Client: The target is a DUF3211 domain-containing protein from Sulfolobaceae: MMVEEELLKPGEAQLKEMQPYIFDLIDQLNSILVQNEDLLTQNGLARRISVTLSIMTLHRYNPDIFMKEVWDDVLQILEELKKIPQVANQLNDLLADIEKLNELKKQSGI

The starting nanobody, numbered sequentially, is: ELQLVESGGGLVQAGGSLTVSCAASGRLSDLLLMGWSRQAPGKERELVAVITDDGTTRYADTVKGRFTISRDNAKNTLYLQMNSLKPEDTAMYYCAALEKTNVVPVYWGQGTQVTVSG

Predicted structure:
């Protein structure tokens, strides 16, 4: 009987590679929320970001489910943040994570 | 420190119903979000349902229409009503909570086993 190494399914390597970027994305979004809490509250976004961040955190170990069920919420939050000039210059690391995750999503086929 | 204790799990026939409960040691009004996750043997833990402090709910596609999350702030208790149960719903069910002021740490209970036979 062949000893089966836990071979990754198609796209599974890309999903595993996503995980550190998902963790960093959560940290970056939390940092933006904390640093800009009053402004984001005044713009009506603080609660929406907090709820989205909580859901991201609950899915952080499941990149497949994260990208399937949470990713659109993340992208919508990003679009709202870009509209706030005082925050827009703080998004570089967040955007880098999003760009990398989009690349990995494309490569994984999900 | 918030503590969560699940109860109400057990053995149920396919097609049956079961409600699991989660008692919290703190006020539910201090929590932004509570939810239920489940883990079947050999699988990753997956989110099943969440409820926010304003009552908005969200469900995994695999349970939509069959499961209902609810909370009773007076009793500091979260519920998951599970109907039309399938063998695939067999898992350890974990309660989760996140605080309004610090949304990154997740508080988990120890879980309650739900086994769906037939």
């Amino acid at each position: 009987m062949m000893v089966e190494e836990e071979l990754l399914k198609p796209g599974e390597a890309q999903l595993k590679e996503m995980q550190p970027y998902i963790f960093d994305l959560i940290d970056q979004l939390n940092s933006i929320l904390v640093q800009n809490e009053d402004l984001l509250t005044q713009n009506g976004l603080a609660r929406r970001i907090s709820v989205t961040l909580s859901i991201m955190t609950l899915h952080r170990y499941n990149p497949d489910i994260f990208m399937k069920e949470v990713w659109d919420d993340v992208l919508q939050i990003l679009e709202e943040l870009k509209k706030i000039p005082q925050v827009a210059n703080q998004l570089n690391d967040l955007l880098a994570d999003i760009e990398k995750l989009n690349e990995l999503k494309k490569q994984s086929g999900i | 420190e918030l503590q969560l204790v699940e109860s109400g799990g057990g053995l149920v026939q396919a097609g049956g119903s079961l409600t699991v409960s989660c008692a919290a040691s703190g006020r539910l009004s201090d929590l932004l979000l509570m939810g239920w996750s489940r883990q079947a043997p050999g699988k990753e833990r997956e989110l099943v349902a969440v409820i926010t402090d304003d009552g908005t709910t969200r469900y995994a596609d695999t349970v939509k229409g069959r499961f209902t999350i609810s909370r009773d702030n007076a009793k500091n208790t979260l519920y998951l009503q599970m109907n039309s149960l399938k063998p695939e719903d067999t898992a350890m069910y974990y309660c989760a909570a996140l605080e309004k002021t610090n949304v990154v740490p997740v508080y988990w209970g120890q879980g309650t086993q739900v086994t769906v036979s037939g």

Consultant: All structures and binding effects here come from a computer model's assessment of the interface, not from measurement.

Client: What does L33Q do? The binder's Leu33, in CDR1, rests against the target's Ser54.

Consultant: Computed binding goes down sharply, and no reliable bound arrangement emerges. Glutamine is about as large as leucine but polar, so the site probably prefers a hydrophobic side chain.

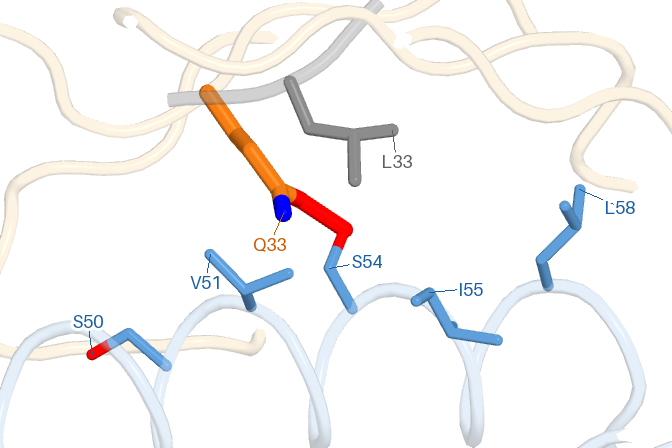
L33Q is shown with the old side chain gray, the new one orange, and target residues including Ser54 and Ile55 blue. In every panel, a dashed line is a polar contact in that particular model; only those that persist from model to model count as bonds in the text.

Client: And D54E? The binder's Asp54, in CDR2, lies against the target's Arg47 and forms a salt bridge with it.

Consultant: The ranking is essentially unchanged, so the starting design remains the current lead. Glutamate keeps both interactions, suggesting that the flexible arginine accommodates either length of acid.

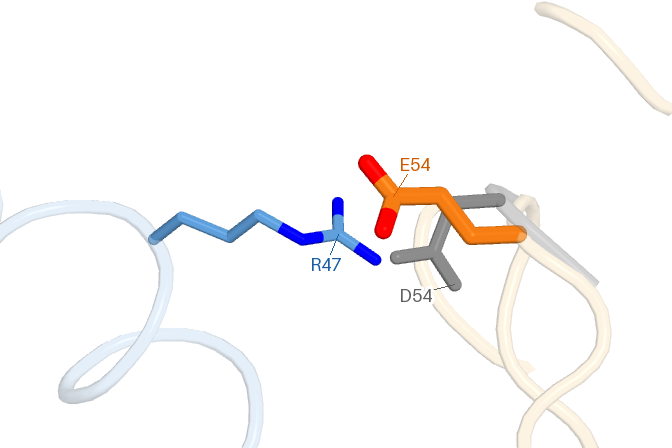
D54E is shown beside the target's Arg47.

Client: What about L33T with T52R? The binder's Leu33 touches target Ser54, and its Thr52, in CDR2, touches target Val51.

Consultant: This candidate is far inferior by the score and cannot be placed with confidence. Threonine may be too short and polar, or arginine too bulky, but their effects cannot be separated.

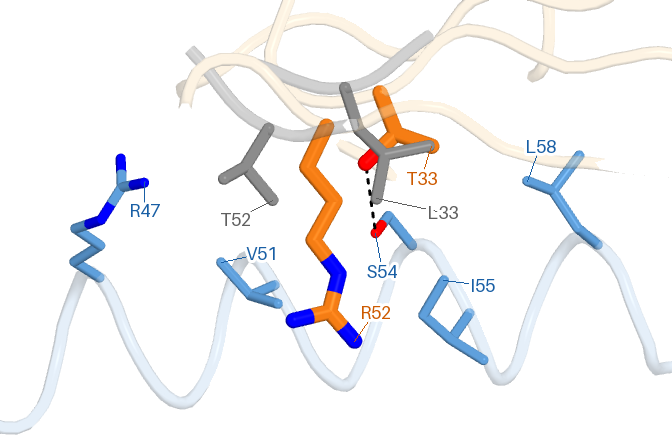
L33T and T52R appear with target residues including Val51 and Ser54.

Client: How does L98F fare? The binder's Leu98, in CDR3, sits against the target's Ser54 and Leu58.

Consultant: It ranks higher and becomes the current lead. Phe98 keeps both contacts and also reaches the target's Thr57. Its broad ring probably covers more of the helix surface.

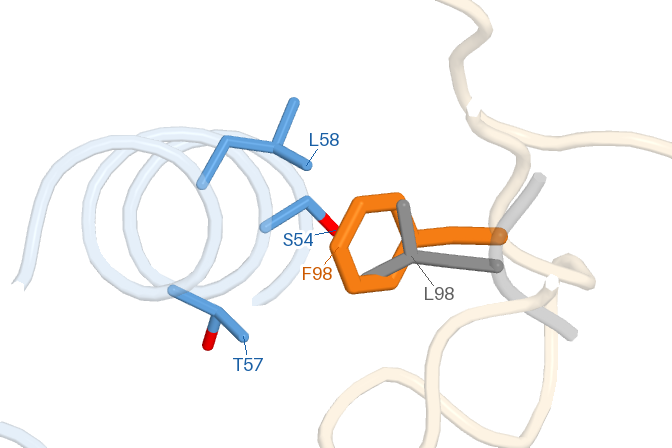
L98F faces the target's Ser54, Thr57 and Leu58.

Client: Suppose Y59D comes with F98L? The binder's Tyr59, in CDR2, has no consistent target contact, while Phe98 covers those three helix residues.

Consultant: That is a predicted loss, so neither mutation is kept. Asp59 makes no lasting contact either, and Leu98 gives up the target's Thr57. Removing the ring could be explanation enough, though Asp59 may contribute.

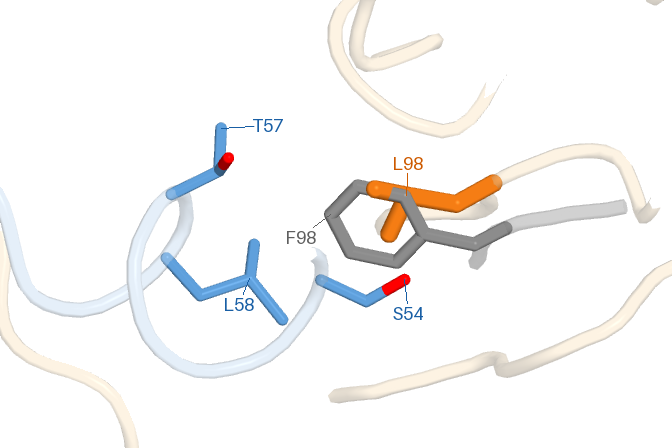
F98L is drawn with the target's Ser54, Thr57 and Leu58.

Client: What of D53E with V103P? The binder's Asp53, in CDR2, pairs with target Arg47, and its Val103, in CDR3, touches target Ser50 and Leu53.

Consultant: Predicted affinity is much higher, and both mutations enter the current lead. Glu53 retains the salt bridge. Pro103 keeps valine's contacts, adds the target's own Leu33, and makes a backbone hydrogen bond to target Ser54. The binder's Val104 also gains target Ile26 and Leu53. Proline may hold the loop in a shape that fits, but neither mutation appears alone, so the credit belongs to the pair.

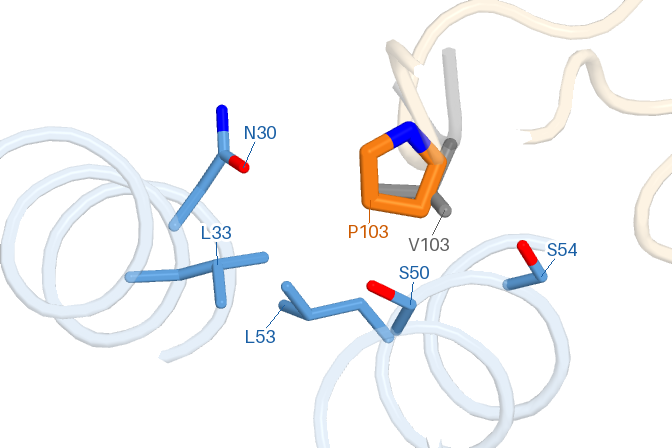
V103P sits among target residues including Leu33, Ser50, Leu53 and Ser54.

Client: And F98L alone in this background? The binder's Phe98 still meets target Ser54, Thr57 and Leu58.

Consultant: It ranks far lower, with no dependable model of the complex. Phe98 stays, since the smaller leucine apparently cannot replace the ring's packing.

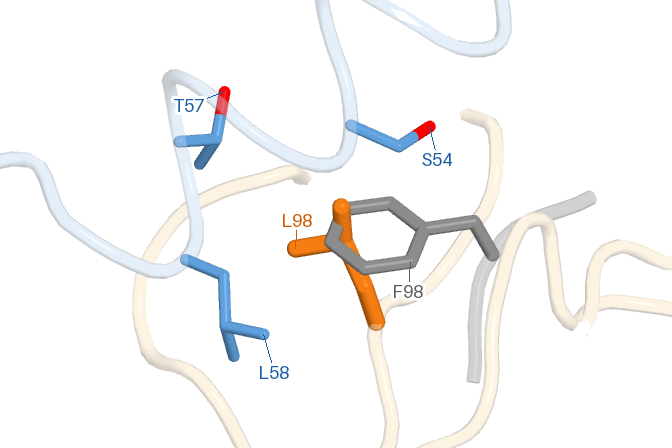
F98L appears against the target's Ser54, Thr57 and Leu58.

Client: What if L33A accompanies F98L? The binder's Leu33 now touches target Ile55, and Phe98 has the same three partners.

Consultant: The predicted loss is large, and the binding geometry is uncertain. Alanine plausibly removes hydrophobic packing, but F98L alone is already very costly, which hides alanine's share.

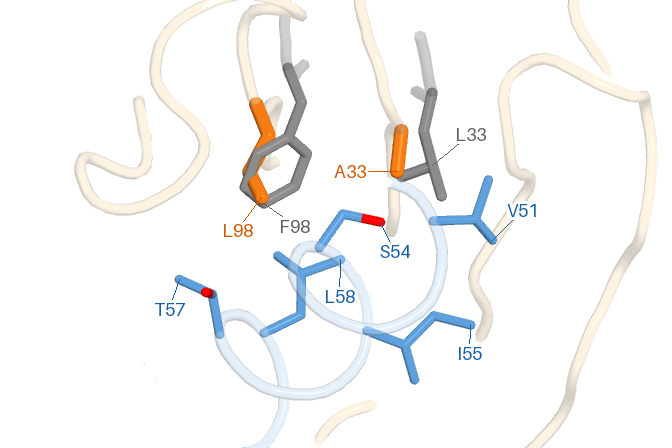
L33A and F98L are shown with target residues including Ile55, Thr57 and Leu58.

Client: How about D54W? The binder's Asp54 has its salt bridge to target Arg47.

Consultant: Computed binding goes down steeply, leaving no trustworthy placement. Tryptophan removes the charge and adds bulk. Given that glutamate is tolerated in the starting design, this position probably needs an acid.

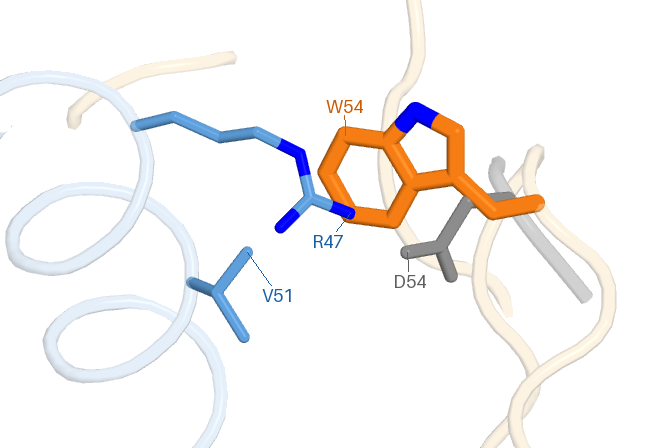
D54W is overlaid on the earlier design's pose, near the target's Arg47 and Val51.

Client: And R58K with F98L? The binder's Arg58, in CDR2, lies against target Ile55, hydrogen-bonds to the backbone of Glu69 and forms a salt bridge with Asp73. Phe98 covers its usual helix patch.

Consultant: This candidate is greatly inferior by the score, and its contacts cannot be assigned reliably. Lysine keeps the charge but lacks arginine's broad hydrogen-bonding group. That may matter, although F98L could account for the result.

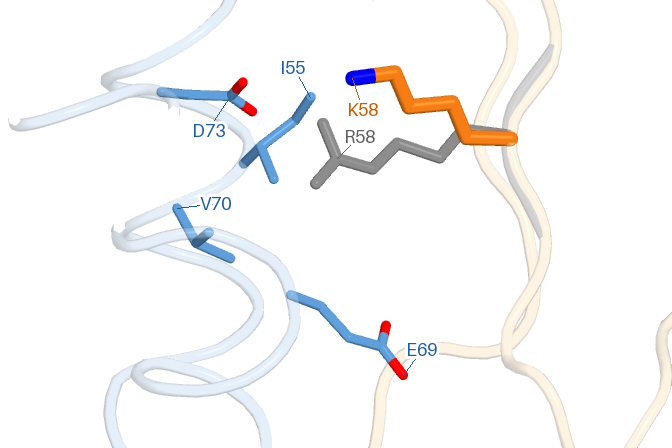
R58K is overlaid on the earlier design's pose, with the target's Ile55, Glu69, Val70 and Asp73.

Client: What happens with F98L and P103V? The binder's Phe98 touches target Ser54, Thr57 and Leu58, while Pro103 meets target Leu33, Ser50, Leu53 and Ser54.

Consultant: Predicted affinity is far lower, and no convincing complex forms in the model. Valine may loosen the loop, but with F98L present this does not isolate proline's value.

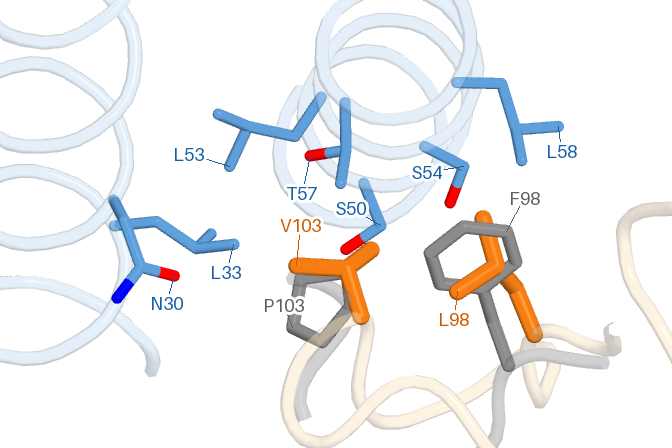
P103V and F98L appear with target residues including Leu53, Ser54 and Leu58.

Client: What does P105G do? The binder's Pro105, in CDR3, makes no persistent contact with the target.

Consultant: It brings a predicted gain and joins the current lead. Gly105 has no steady partner either, but the binder's Pro103 gains a backbone-to-backbone hydrogen bond with target Ser54 while losing contact with target Leu33. Glycine's flexibility may let the loop settle differently against the helix.

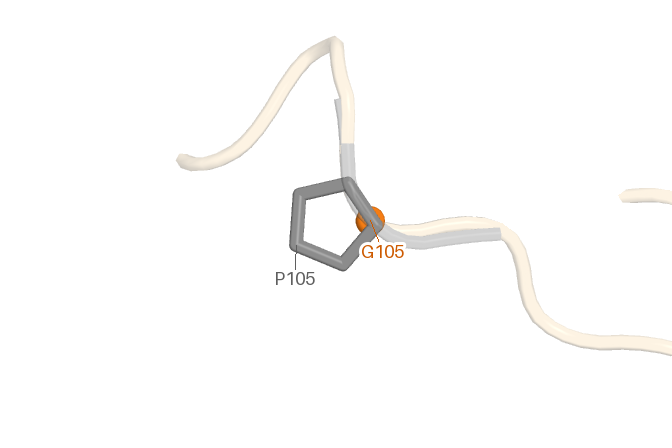
P105G is shown with no target residue close enough to draw.

Client: And L33N with P103E? The binder's Leu33 touches target Ile55, while Pro103 rests on target Ser50 and Leu53 and hydrogen-bonds to Ser54.

Consultant: The candidate ranks much lower. The binder shifts, with Asn33 hydrogen-bonding to target Ser50 and Ser54 and Glu103 finding no stable partner. Some contacts appear elsewhere, but the binder's Leu32 leaves target Ser50 and Val51, and its Glu44 leaves target Tyr61. The new polar bonds seemingly fail to repay the lost packing, though neither mutation can be blamed alone.

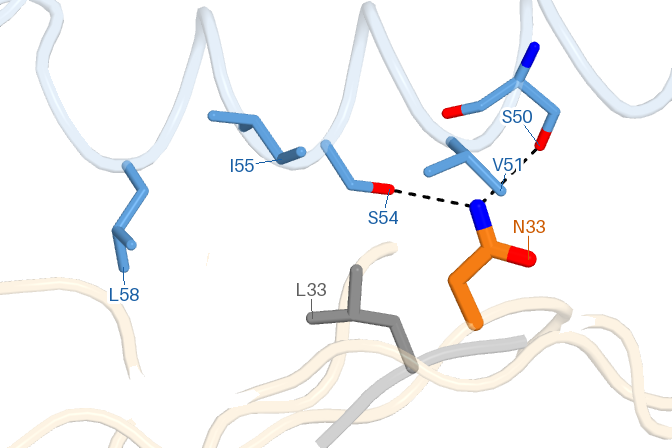
L33N is drawn with target residues including Ser50, Ser54 and Ile55.

Client: What about F98Y? The binder's Phe98 ring lies across target Ser54, Thr57 and Leu58.

Consultant: Computed binding goes down a long way, and the model yields no credible pose. Tyrosine adds only a hydroxyl, which may be crowded or buried without a partner. Being aromatic is apparently not enough.

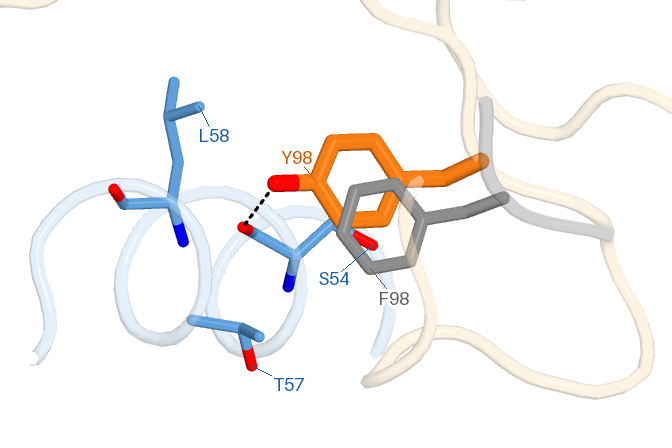
F98Y is shown by the target's Ser54, Thr57 and Leu58.

Client: How does A96Y compare? The binder's Ala96, at the base of CDR3, only grazes target Leu58.

Consultant: It is inferior by the score. Tyr96 does pack against that leucine, but the binder's Leu33 loses target Ile55 and its Asp54 loses the salt bridge to target Arg47. The binder's Lys100 also comes near that arginine, bringing like charges together. The larger side chain probably nudges the interface out of alignment.

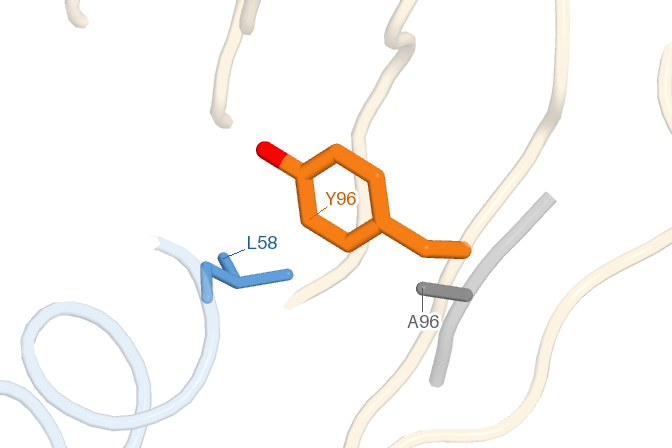
A96Y appears next to the target's Leu58.

Client: And P103L? The binder's Pro103 contacts target Ser50 and Leu53, with its backbone bonded to Ser54.

Consultant: A large predicted loss follows, with no well-defined bound structure. Leucine is hydrophobic too, so proline's compact shape or backbone constraint is probably what matters.

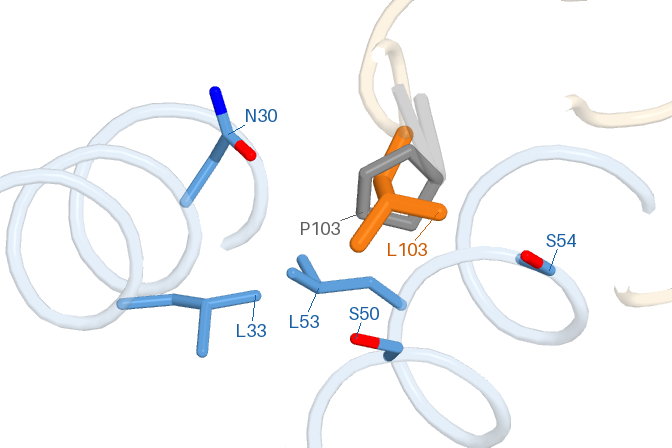
P103L is shown among target residues including Ser50, Leu53 and Ser54.

Client: Which candidate ranks highest overall?

Consultant: The one carrying D53E, L98F, V103P and P105G, with a confidently modelled interface and predicted affinity far above the start: ELQLVESGGGLVQAGGSLTVSCAASGRLSDLLLMGWSRQAPGKERELVAVITEDGTTRYADTVKGRFTISRDNAKNTLYLQMNSLKPEDTAMYYCAAFEKTNPVGVYWGQGTQVTVSG

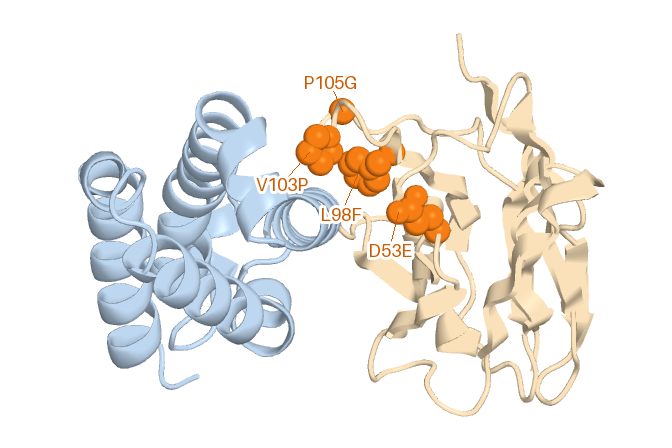
The whole complex shows the target pale blue and the binder pale orange, with side chains that differ from the start as orange spheres.

Client: What does this target want from a binder?

Consultant: The predictions favor close, mostly hydrophobic packing along the target helix from Ser50 to Leu58. On the binder, that means phenylalanine at 98, leucine at 33 and proline at 103, with Val104 reaching target Ile26, Asn30 and Leu53, and glycine at 105 probably easing the loop's fit.

They also favor complementary charges around that patch: acids at binder positions 53 and 54 for target Arg47, and binder Arg58 for target Asp73, although that arginine's contribution is never isolated.

They disfavor glutamine at binder position 33, leucine or tyrosine at 98, leucine at 103, and bulky aromatics at 54 or 96, where added size may disturb interactions already in place.